The target is a DUF1272 domain-containing protein.

Target sequence: MLQLRPNCECCNRDLPNESLDARICTFECTFCSDCAESKLNNTCPNCRGELVRRPRRPAAALARNPASTERVFNPAGCTPA

Starting nanobody, numbered sequentially along the chain: QVQLQESGGGLVQPGGSLTLSCAASGYTDDIAGTGWFRQAPGKENEGVAAINHFNGGTTYADSVKGRFTISRDNAKDTVYLRMNSLKPEDTAIYYCASADFSPHYSGYYQYWGQGTQVTVSS

Co-folded model of the target and the binder:
Amino acid sequence: MLQLRPNCECCNRDLPNESLDARICTFECTFCSDCAESKLNNTCPNCRGELVRRPRRPAAALARNPASTERVFNPAGCTPA
Amino acid sequence: QVQLQESGGGLVQPGGSLTLSCAASGYTDDIAGTGWFRQAPGKENEGVAAINHFNGGTTYADSVKGRFTISRDNAKDTVYLRMNSLKPEDTAIYYCASADFSPHYSGYYQYWGQGTQVTVSS
């Protein structure tokens, strides 16, 4: 199931399920739109794959399958691959 | 086929230092991430440090930040973990692992070493 990670790896901004700013790669590394565009050129620094908009989980599904609470904050790794 | 061999483990007093080595052999051209993981008895595998081969970026667990340094020698296909200010809670088997990208989770690493024991006790 898609992991909804709580924050941007680059700047630590919160990215709850309801946010329209979350961007993810195929391995679910998560970035806010500002960092994805300005620092990463919409390319994941960890896998070199595309960063795309994360879909939001519908409310009923979120209640049964809550978002992840595991924070990854790695500003040092937030440079182009 | 990639093979990883850890070395440099041993017994050390609290406050001491060790440097672990992870030597890669075989087909190493596609390695793009190397991580150090550790497992203490009765505990889950814990990520310790990782280096992204694409951009040189490094990550550390909060519990080791400021004490441990990961580095890579490209010419020797070897990644190091320099461990300073060692504490009893650092006692574990340390594993290196590699992948063809730089993942955050141990489950995405493709090749694993056999482990080297680090024991911190007086």
């Amino acid at each position: 199931m898609l992991q909804l990670r709580p924050n941007c790896e680059c700047c630590n901004r919160d990215l709850p399920n309801e946010s329209l700013d979350a961007r993810i790669c195929t391995f679910e590394c998560t970035f806010c739109s500002d960092c994805a565009e300005s620092k990463l050129n919409n390319t994941c620094p960890n896998c070199r794959g595309e960063l795309v908009r994360r879909p939001r989980r519908p409310a009923a599904a979120l209640a049964r399958n809550p978002a992840s609470t595991e924070r990854v904050f790695n500003p040092a790794g937030c440079t182009p691959a | 086929q990639v093979q990883l061999q850890e070395s440099g483990g041993g017994l050390v007093q609290p406050g001491g230092s060790l440097t672990l080595s992870c030597a890669a052999s075989g087909y190493t051209d596609d390695i793009a991430g190397t991580g150090w993981f550790r497992q203490a008895p009765g505990k889950e595998n814990e990520g310790v440090a990782a280096i992204n081969h694409f951009n040189g970026g490094t990550t550390y667990a909060d519990s080791v930040k400021g004490r441990f340094t990961i580095s890579r020698d490209n010419a020797k296909d070897t990644v190091y973990l320099r461990m300073n200010s060692l504490k009893p809670e650092d006692t574990a088997i340390y594993y290196c692992a590699s992948a063809d990208f730089s993942p955050h989770y141990s489950g995405y690493y493709q090749y694993w070493g056999q482990g080297t024991q680090v024991t911190v006790s007086s």

All structures and binding effects here are model predictions, and experiments might show something different.

## Variant 1: position 105

The first swap is Tyr105 to Trp in the binder's CDR3 loop. The tyrosine hydrogen-bonds to the target's Gln3 and Arg5 and rests against the arginine. Here is what the swap does: it sharply lowers predicted affinity. No reliable pose emerges, perhaps because tryptophan is bulkier and lacks the hydroxyl. The starting design remains the parent.

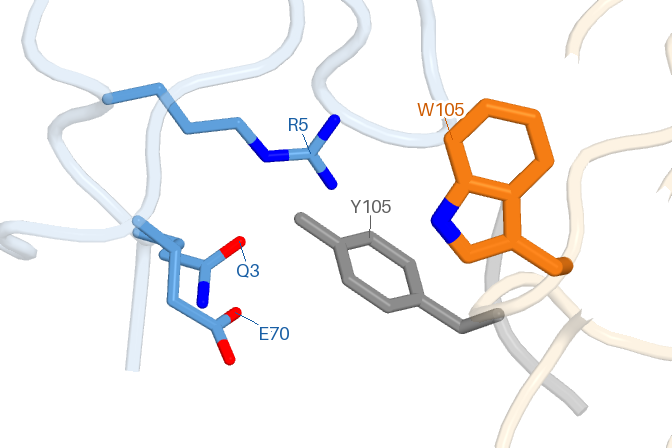
Tyr105 to Trp, overlaid on the parent's pose near target Gln3, Arg5 and Glu70, with the old side chain gray, the new one orange and target residues blue. Only one of the repeated predictions is pictured each time, with dashes for its possible hydrogen bonds; the text counts only contacts that most of the models share.

## Variant 2: position 104

Next, His104 to Ser replaces a CDR3 ring that hydrogen-bonds to the target's Glu9 and Asn46 and lies against Glu9 and Val72. It seems from the model that this variant binds more strongly than the parent.

Serine bonds to the target's Arg5 and Glu9 and still touches Val72. The binder's Tyr108 gains a hydrogen bond to target Glu28, while Tyr105 loses its bonds to Gln3 and Arg5. A small hydroxyl group may let the loop settle more favorably. This variant becomes the parent.

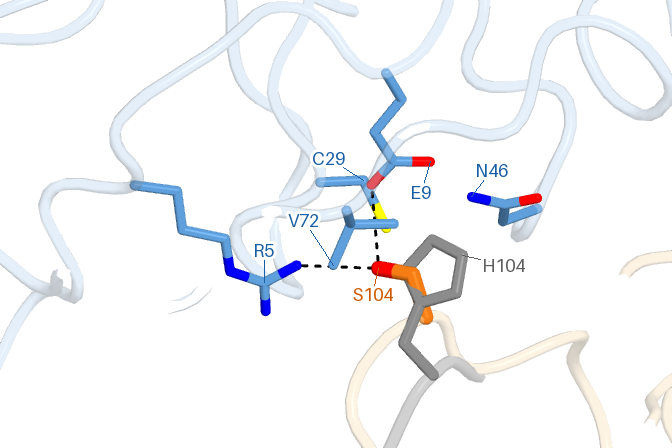
His104 to Ser, with target Arg5, Glu9, Asn46 and Val72.

## Variant 3: position 57

Gly57 to Asp changes a CDR2 residue that only grazes the target's Ala76 and Gly77. Here the swap greatly lowers predicted binding and leaves the pose uncertain. This parent may have trouble accommodating a charged side chain there, and glycine stays.

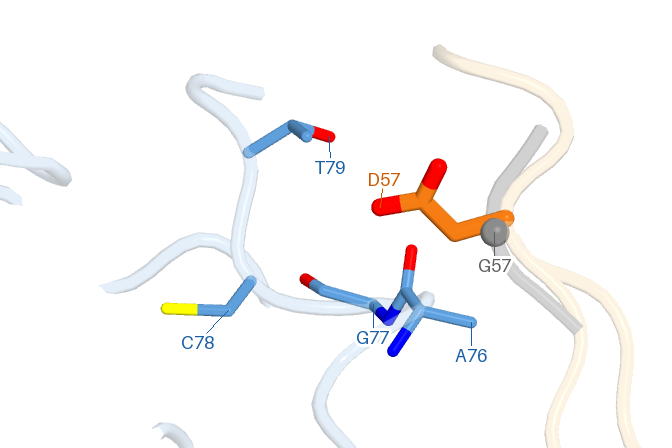
Gly57 to Asp, overlaid on the parent's pose beside target Ala76 through Thr79.

## Variant 4: position 105

Tyr105 to Asn shrinks a binder residue that now just brushes the target's Gln3, Arg5 and Glu70. The predicted effect is a steep fall in affinity, with no dependable pose. Such faint contacts do not explain the loss. The parent is unchanged.

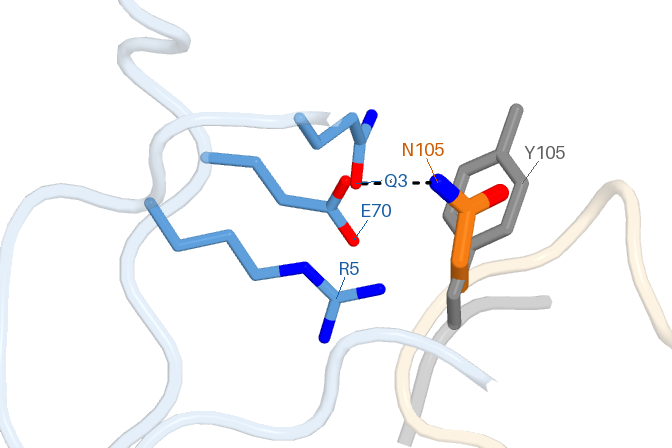
Tyr105 to Asn, with target Gln3, Arg5 and Glu70.

## Variant 5: positions 57, 102 and 105

This variant combines Gly57 to Asp, Ser102 to Thr and Tyr105 to Asn. Gly57 and Tyr105 touch the target lightly, whereas Ser102, in CDR3, sits against target Asn46 and shares a backbone hydrogen bond with it. The variant seems, in the model, to bind far less strongly than the parent. Its pose is unresolved, the threonine's share of the loss cannot be separated, and all three swaps are dropped.

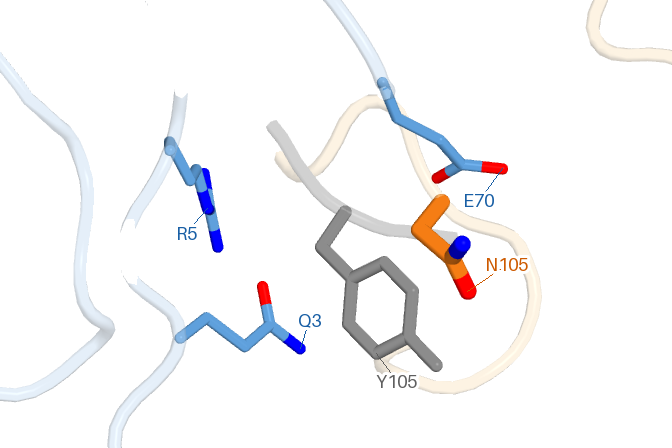
Tyr105 to Asn, overlaid on the parent's pose near target Gln3, Arg5 and Glu70.

## Variant 6: positions 57, 104 and 105

Gly57 to Asp and Tyr105 to Asn, both at lightly contacting positions, now accompany Ser104 to His, which replaces the serine bonded to the target's Arg5 and Glu9. Here the swaps raise predicted binding, and all three pass into the new parent.

The pose shifts. Asp57 hydrogen-bonds to the target's Asn74 and to both the side chain and backbone of Thr79. His104 bonds to target Glu9 and touches Val72, while Asn105 meets target Gln3 and bonds to Glu28. In exchange, the binder's Phe54 leaves target Cys47 and Ala81, and its Asn55 trades a bond to Thr79 for packing.

Asp57 and Asn105 each lowered predicted binding when added alone, so the gain probably depends on the combination and its new pose.

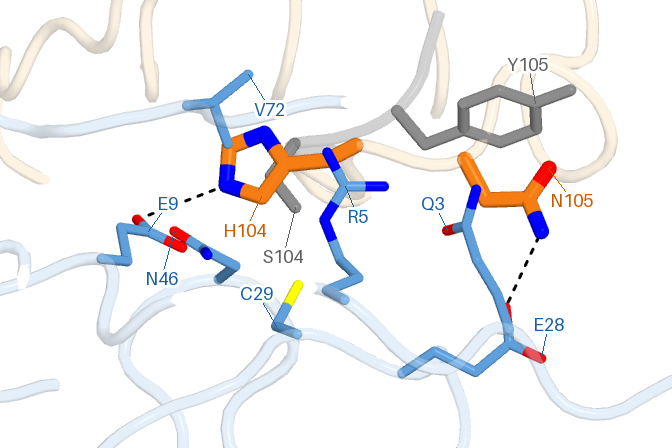
Ser104 to His and Tyr105 to Asn, with target residues including Gln3, Glu9, Glu28 and Val72.

## Variant 7: positions 54, 55 and 101

The swaps are Phe54 to Leu and Asn55 to Asp in CDR2, and Phe101 to His in CDR3. Phe54 lies against the target's Arg48, Asn55 against Thr79, and Phe101 against Phe27 and Cys47. Together they sharply lower predicted affinity, and no clear pose remains. Lost nonpolar packing or the added charge could be responsible, but no single swap can be blamed. None is kept.

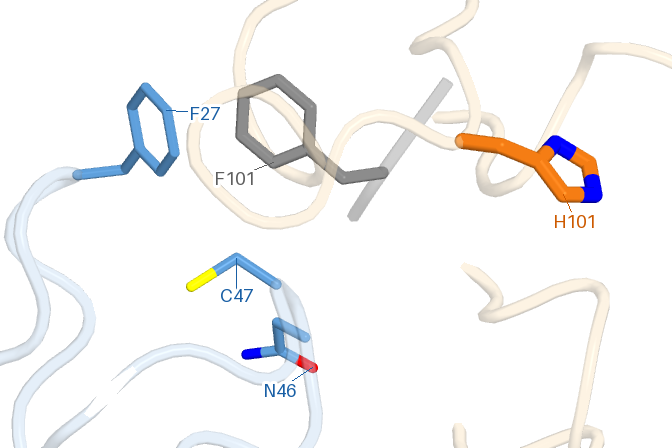
Phe101 to His, overlaid on the parent's pose near target Phe27, Asn46 and Cys47.

## Variant 8: position 108

Tyr108 to Asn removes a CDR3 ring that contacts the target's Phe27 and Glu28 and hydrogen-bonds to the glutamate. It seems that this variant binds much less strongly than the parent in the model, which cannot place it reliably. Asparagine is probably too short to supply either interaction, and tyrosine stays.

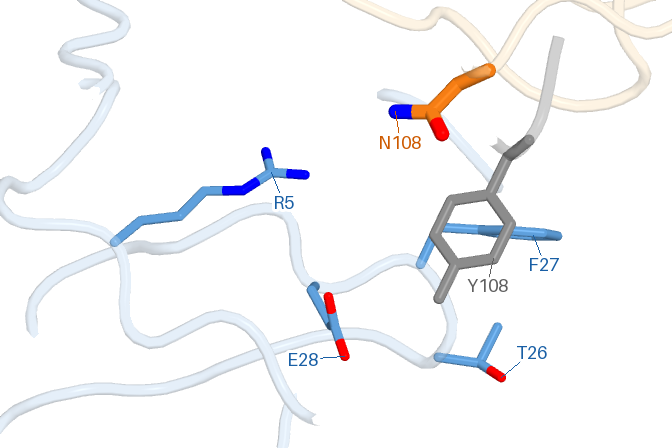
Tyr108 to Asn, with target Arg5, Thr26, Phe27 and Glu28.

## Variant 9: position 105

Asn105 to Tyr restores the binder's original residue in place of the amide that touches target Gln3 and bonds to Glu28. Here the swap greatly lowers predicted binding, with no trustworthy pose. The shifted interface may leave too little room for the ring. Asparagine is retained.

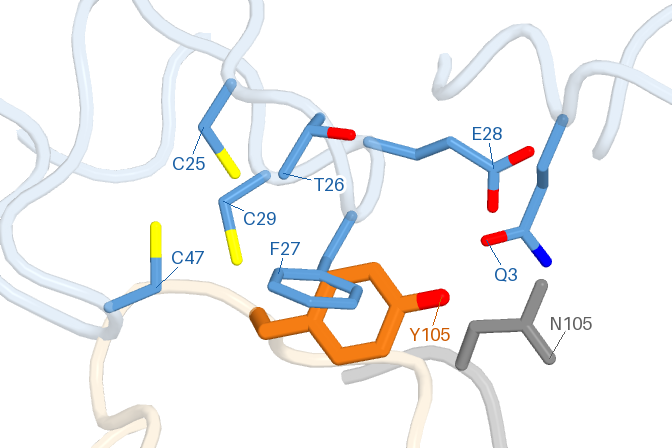
Asn105 to Tyr, overlaid on the parent's pose near target residues including Gln3, Phe27 and Glu28.

## Variant 10: position 102

Ser102 to Asp alters the binder residue nestled against target Asn46, backbone bonded to backbone. The predicted result is much lower affinity and an uncertain pose. A larger, charged group may fit poorly at such close range. Serine stays.

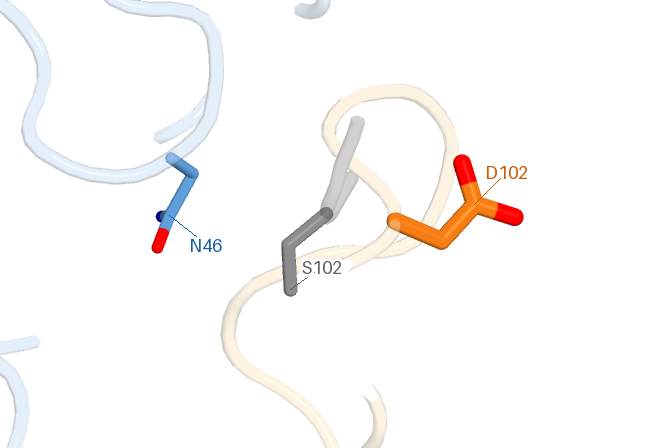
Ser102 to Asp, with target Asn46.

## Variant 11: positions 52, 54 and 57

Three CDR2 swaps come together: Asn52 to Gln, Phe54 to Asn and Asp57 to Asn. Asn52 bonds to the target's Asn46 and the backbone of Pro45, Phe54 contacts Arg48, and Asp57 bonds to Asn74 and Thr79. The modelled variant seems to bind far less strongly than the parent and has no settled pose. Altered reach, a missing ring or lost charge could each contribute. The parent stands.

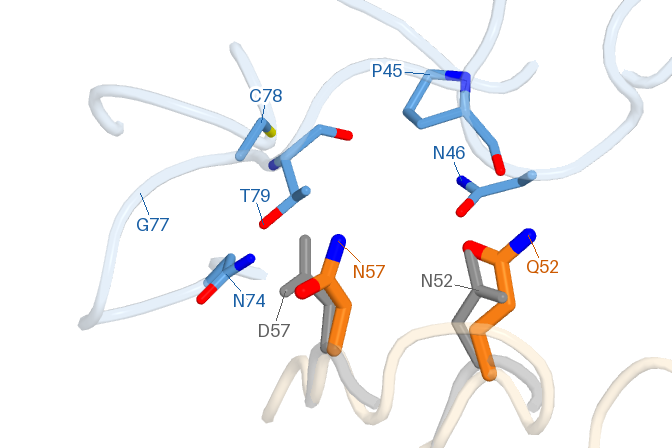
Asn52 to Gln and Asp57 to Asn, overlaid on the parent's pose near target Pro45, Asn46, Asn74 and Thr79.

## Variant 12: position 102

Ser102 to Gly removes the binder side chain that touches target Asn46. Here the swap sharply lowers predicted binding, and the pose becomes doubtful. Glycine could still form the backbone bond, but it offers less packing and may loosen the loop. It is not kept.

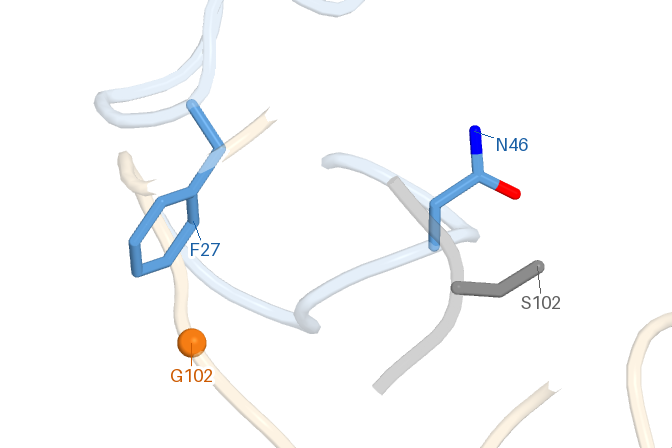
Ser102 to Gly, overlaid on the parent's pose near target Phe27 and Asn46.

## Variant 13: position 105

Asn105 to Ser shortens the binder's link to target Gln3 and Glu28. This brings a large drop in predicted affinity. Serine makes no lasting contact, probably for lack of reach. The binder's Asp62 also loses its backbone bond to target Arg71, and Tyr108 its packing with Glu28. New contacts from the binder's Phe54 and His104 apparently cannot compensate, so asparagine stays.

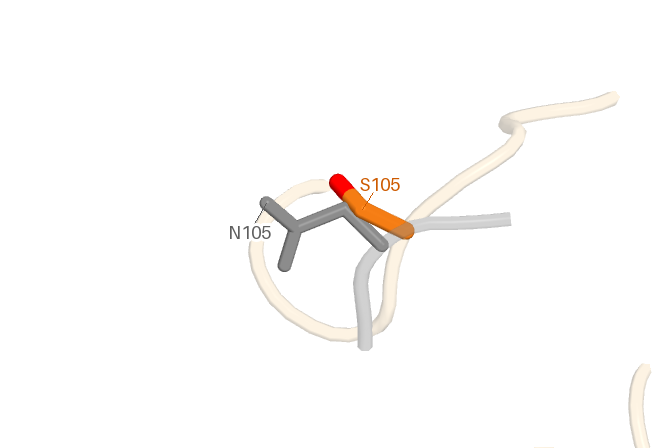
Asn105 to Ser, with the parent overlaid on the new pose and no target residue near enough to draw.

## Variant 14: position 102

Ser102 to Ala removes only the hydroxyl from the binder residue beside target Asn46. This variant seems to bind less strongly than the parent in the model, though the loss is milder than with aspartate or glycine. Alanine preserves both the backbone bond and the packing, so those contacts do not explain the decline. Small size may hold the pose, with the hydroxyl adding a polar benefit. Serine stays.

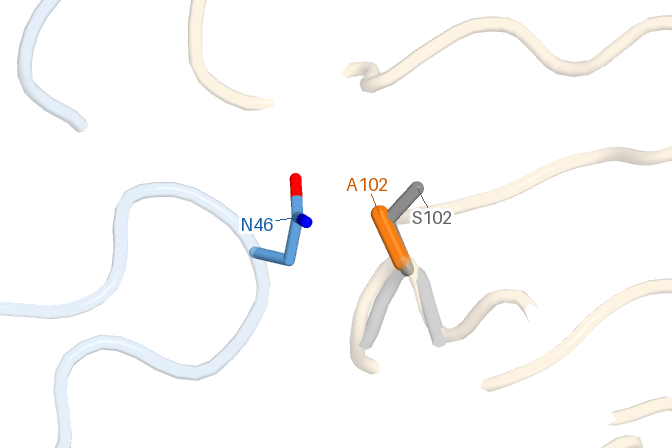
Ser102 to Ala, with target Asn46.

## Variant 15: position 55

Asn55 to Tyr enlarges the CDR2 residue resting against target Thr79. Here the swap greatly lowers predicted binding and yields no convincing pose. The ring may crowd this part of the target, and the parent is retained.

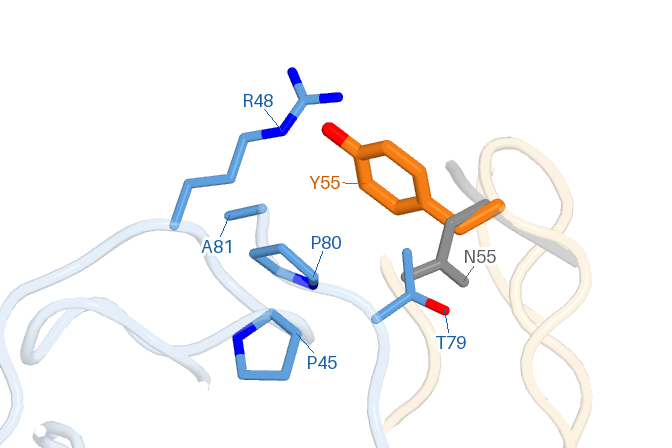
Asn55 to Tyr, overlaid on the parent's pose near target Pro45, Arg48 and Thr79 through Ala81.

## Variant 16: position 108

Tyr108 to Phe keeps the binder ring that meets target Phe27 but deletes the hydroxyl available to Glu28. The swap sharply lowers predicted affinity, leaving the pose undetermined. Taken with the asparagine variant, this suggests that the site needs a hydrogen-bond donor at the full reach of the ring. Tyrosine stays.

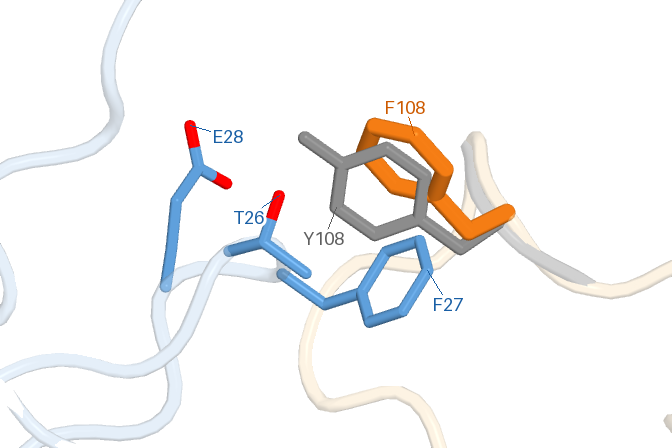
Tyr108 to Phe, overlaid on the parent's pose near target Thr26, Phe27 and Glu28.

## Variant 17: position 58

Thr58 to Leu changes a CDR2 residue that only skims the target's Phe73, Asn74 and Pro75. It seems from the model that this variant binds more strongly than the parent, and it is kept. Leucine's contacts are just as faint, so they do not explain the gain. The effect may be indirect: the binder's Asp57 gains packing with target Thr79, while Thr59 leaves target Glu9.

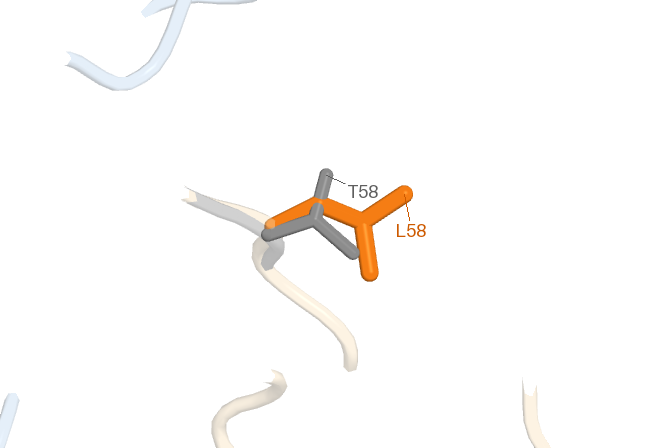
Thr58 to Leu, with no target residue near enough to draw.

## What the predictions favor

The best design carries Asp57, Leu58 and Asn105. It has a confidently modelled interface and is predicted to bind far better than the starting nanobody.

Final sequence: QVQLQESGGGLVQPGGSLTLSCAASGYTDDIAGTGWFRQAPGKENEGVAAINHFNGDLTYADSVKGRFTISRDNAKDTVYLRMNSLKPEDTAIYYCASADFSPHNSGYYQYWGQGTQVTVSS

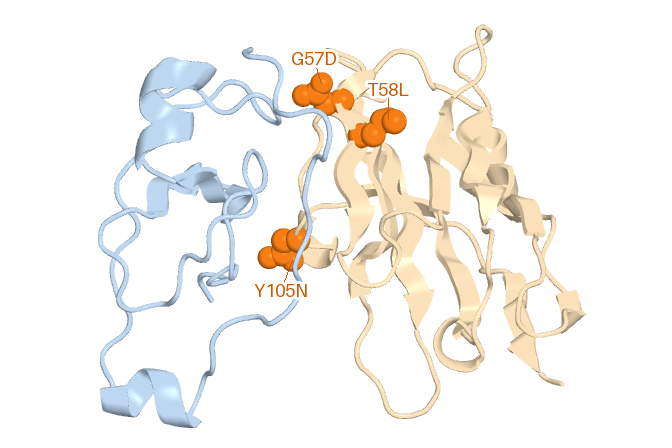
The final complex, with the target pale blue, the binder pale orange and side chains that differ from the start as orange spheres.

In CDR3, the predictions favor tyrosine at 108 and asparagine at 105, both donating hydrogen bonds to target Glu28. They also favor a small hydroxyl at 102, where serine bonds to target Asn46 through both side chain and backbone in the final model. His104 engages target Glu9 and Val72, and Phe101 supplies a nonpolar surface for target Phe27 and Cys47.

In CDR2, compact polar residues suit the target: Asn52 at its Pro45 and Asn46, and Asn55 and Asp57 around its Thr79. Phe54 covers target Arg48, although neither it, Phe101 nor Asn52 is changed in isolation. The binder's framework residues Tyr60 and Asp62 add backbone bonds to target Phe73 and Arg71.

In this pose, the predictions disfavor tyrosine at 55 or 105, serine at 105, added charge at 102, and loss of the hydroxyl at 102 or 108. They favor Asp57 and Asn105 as a set with His104, since neither helps alone in the Ser104 parent.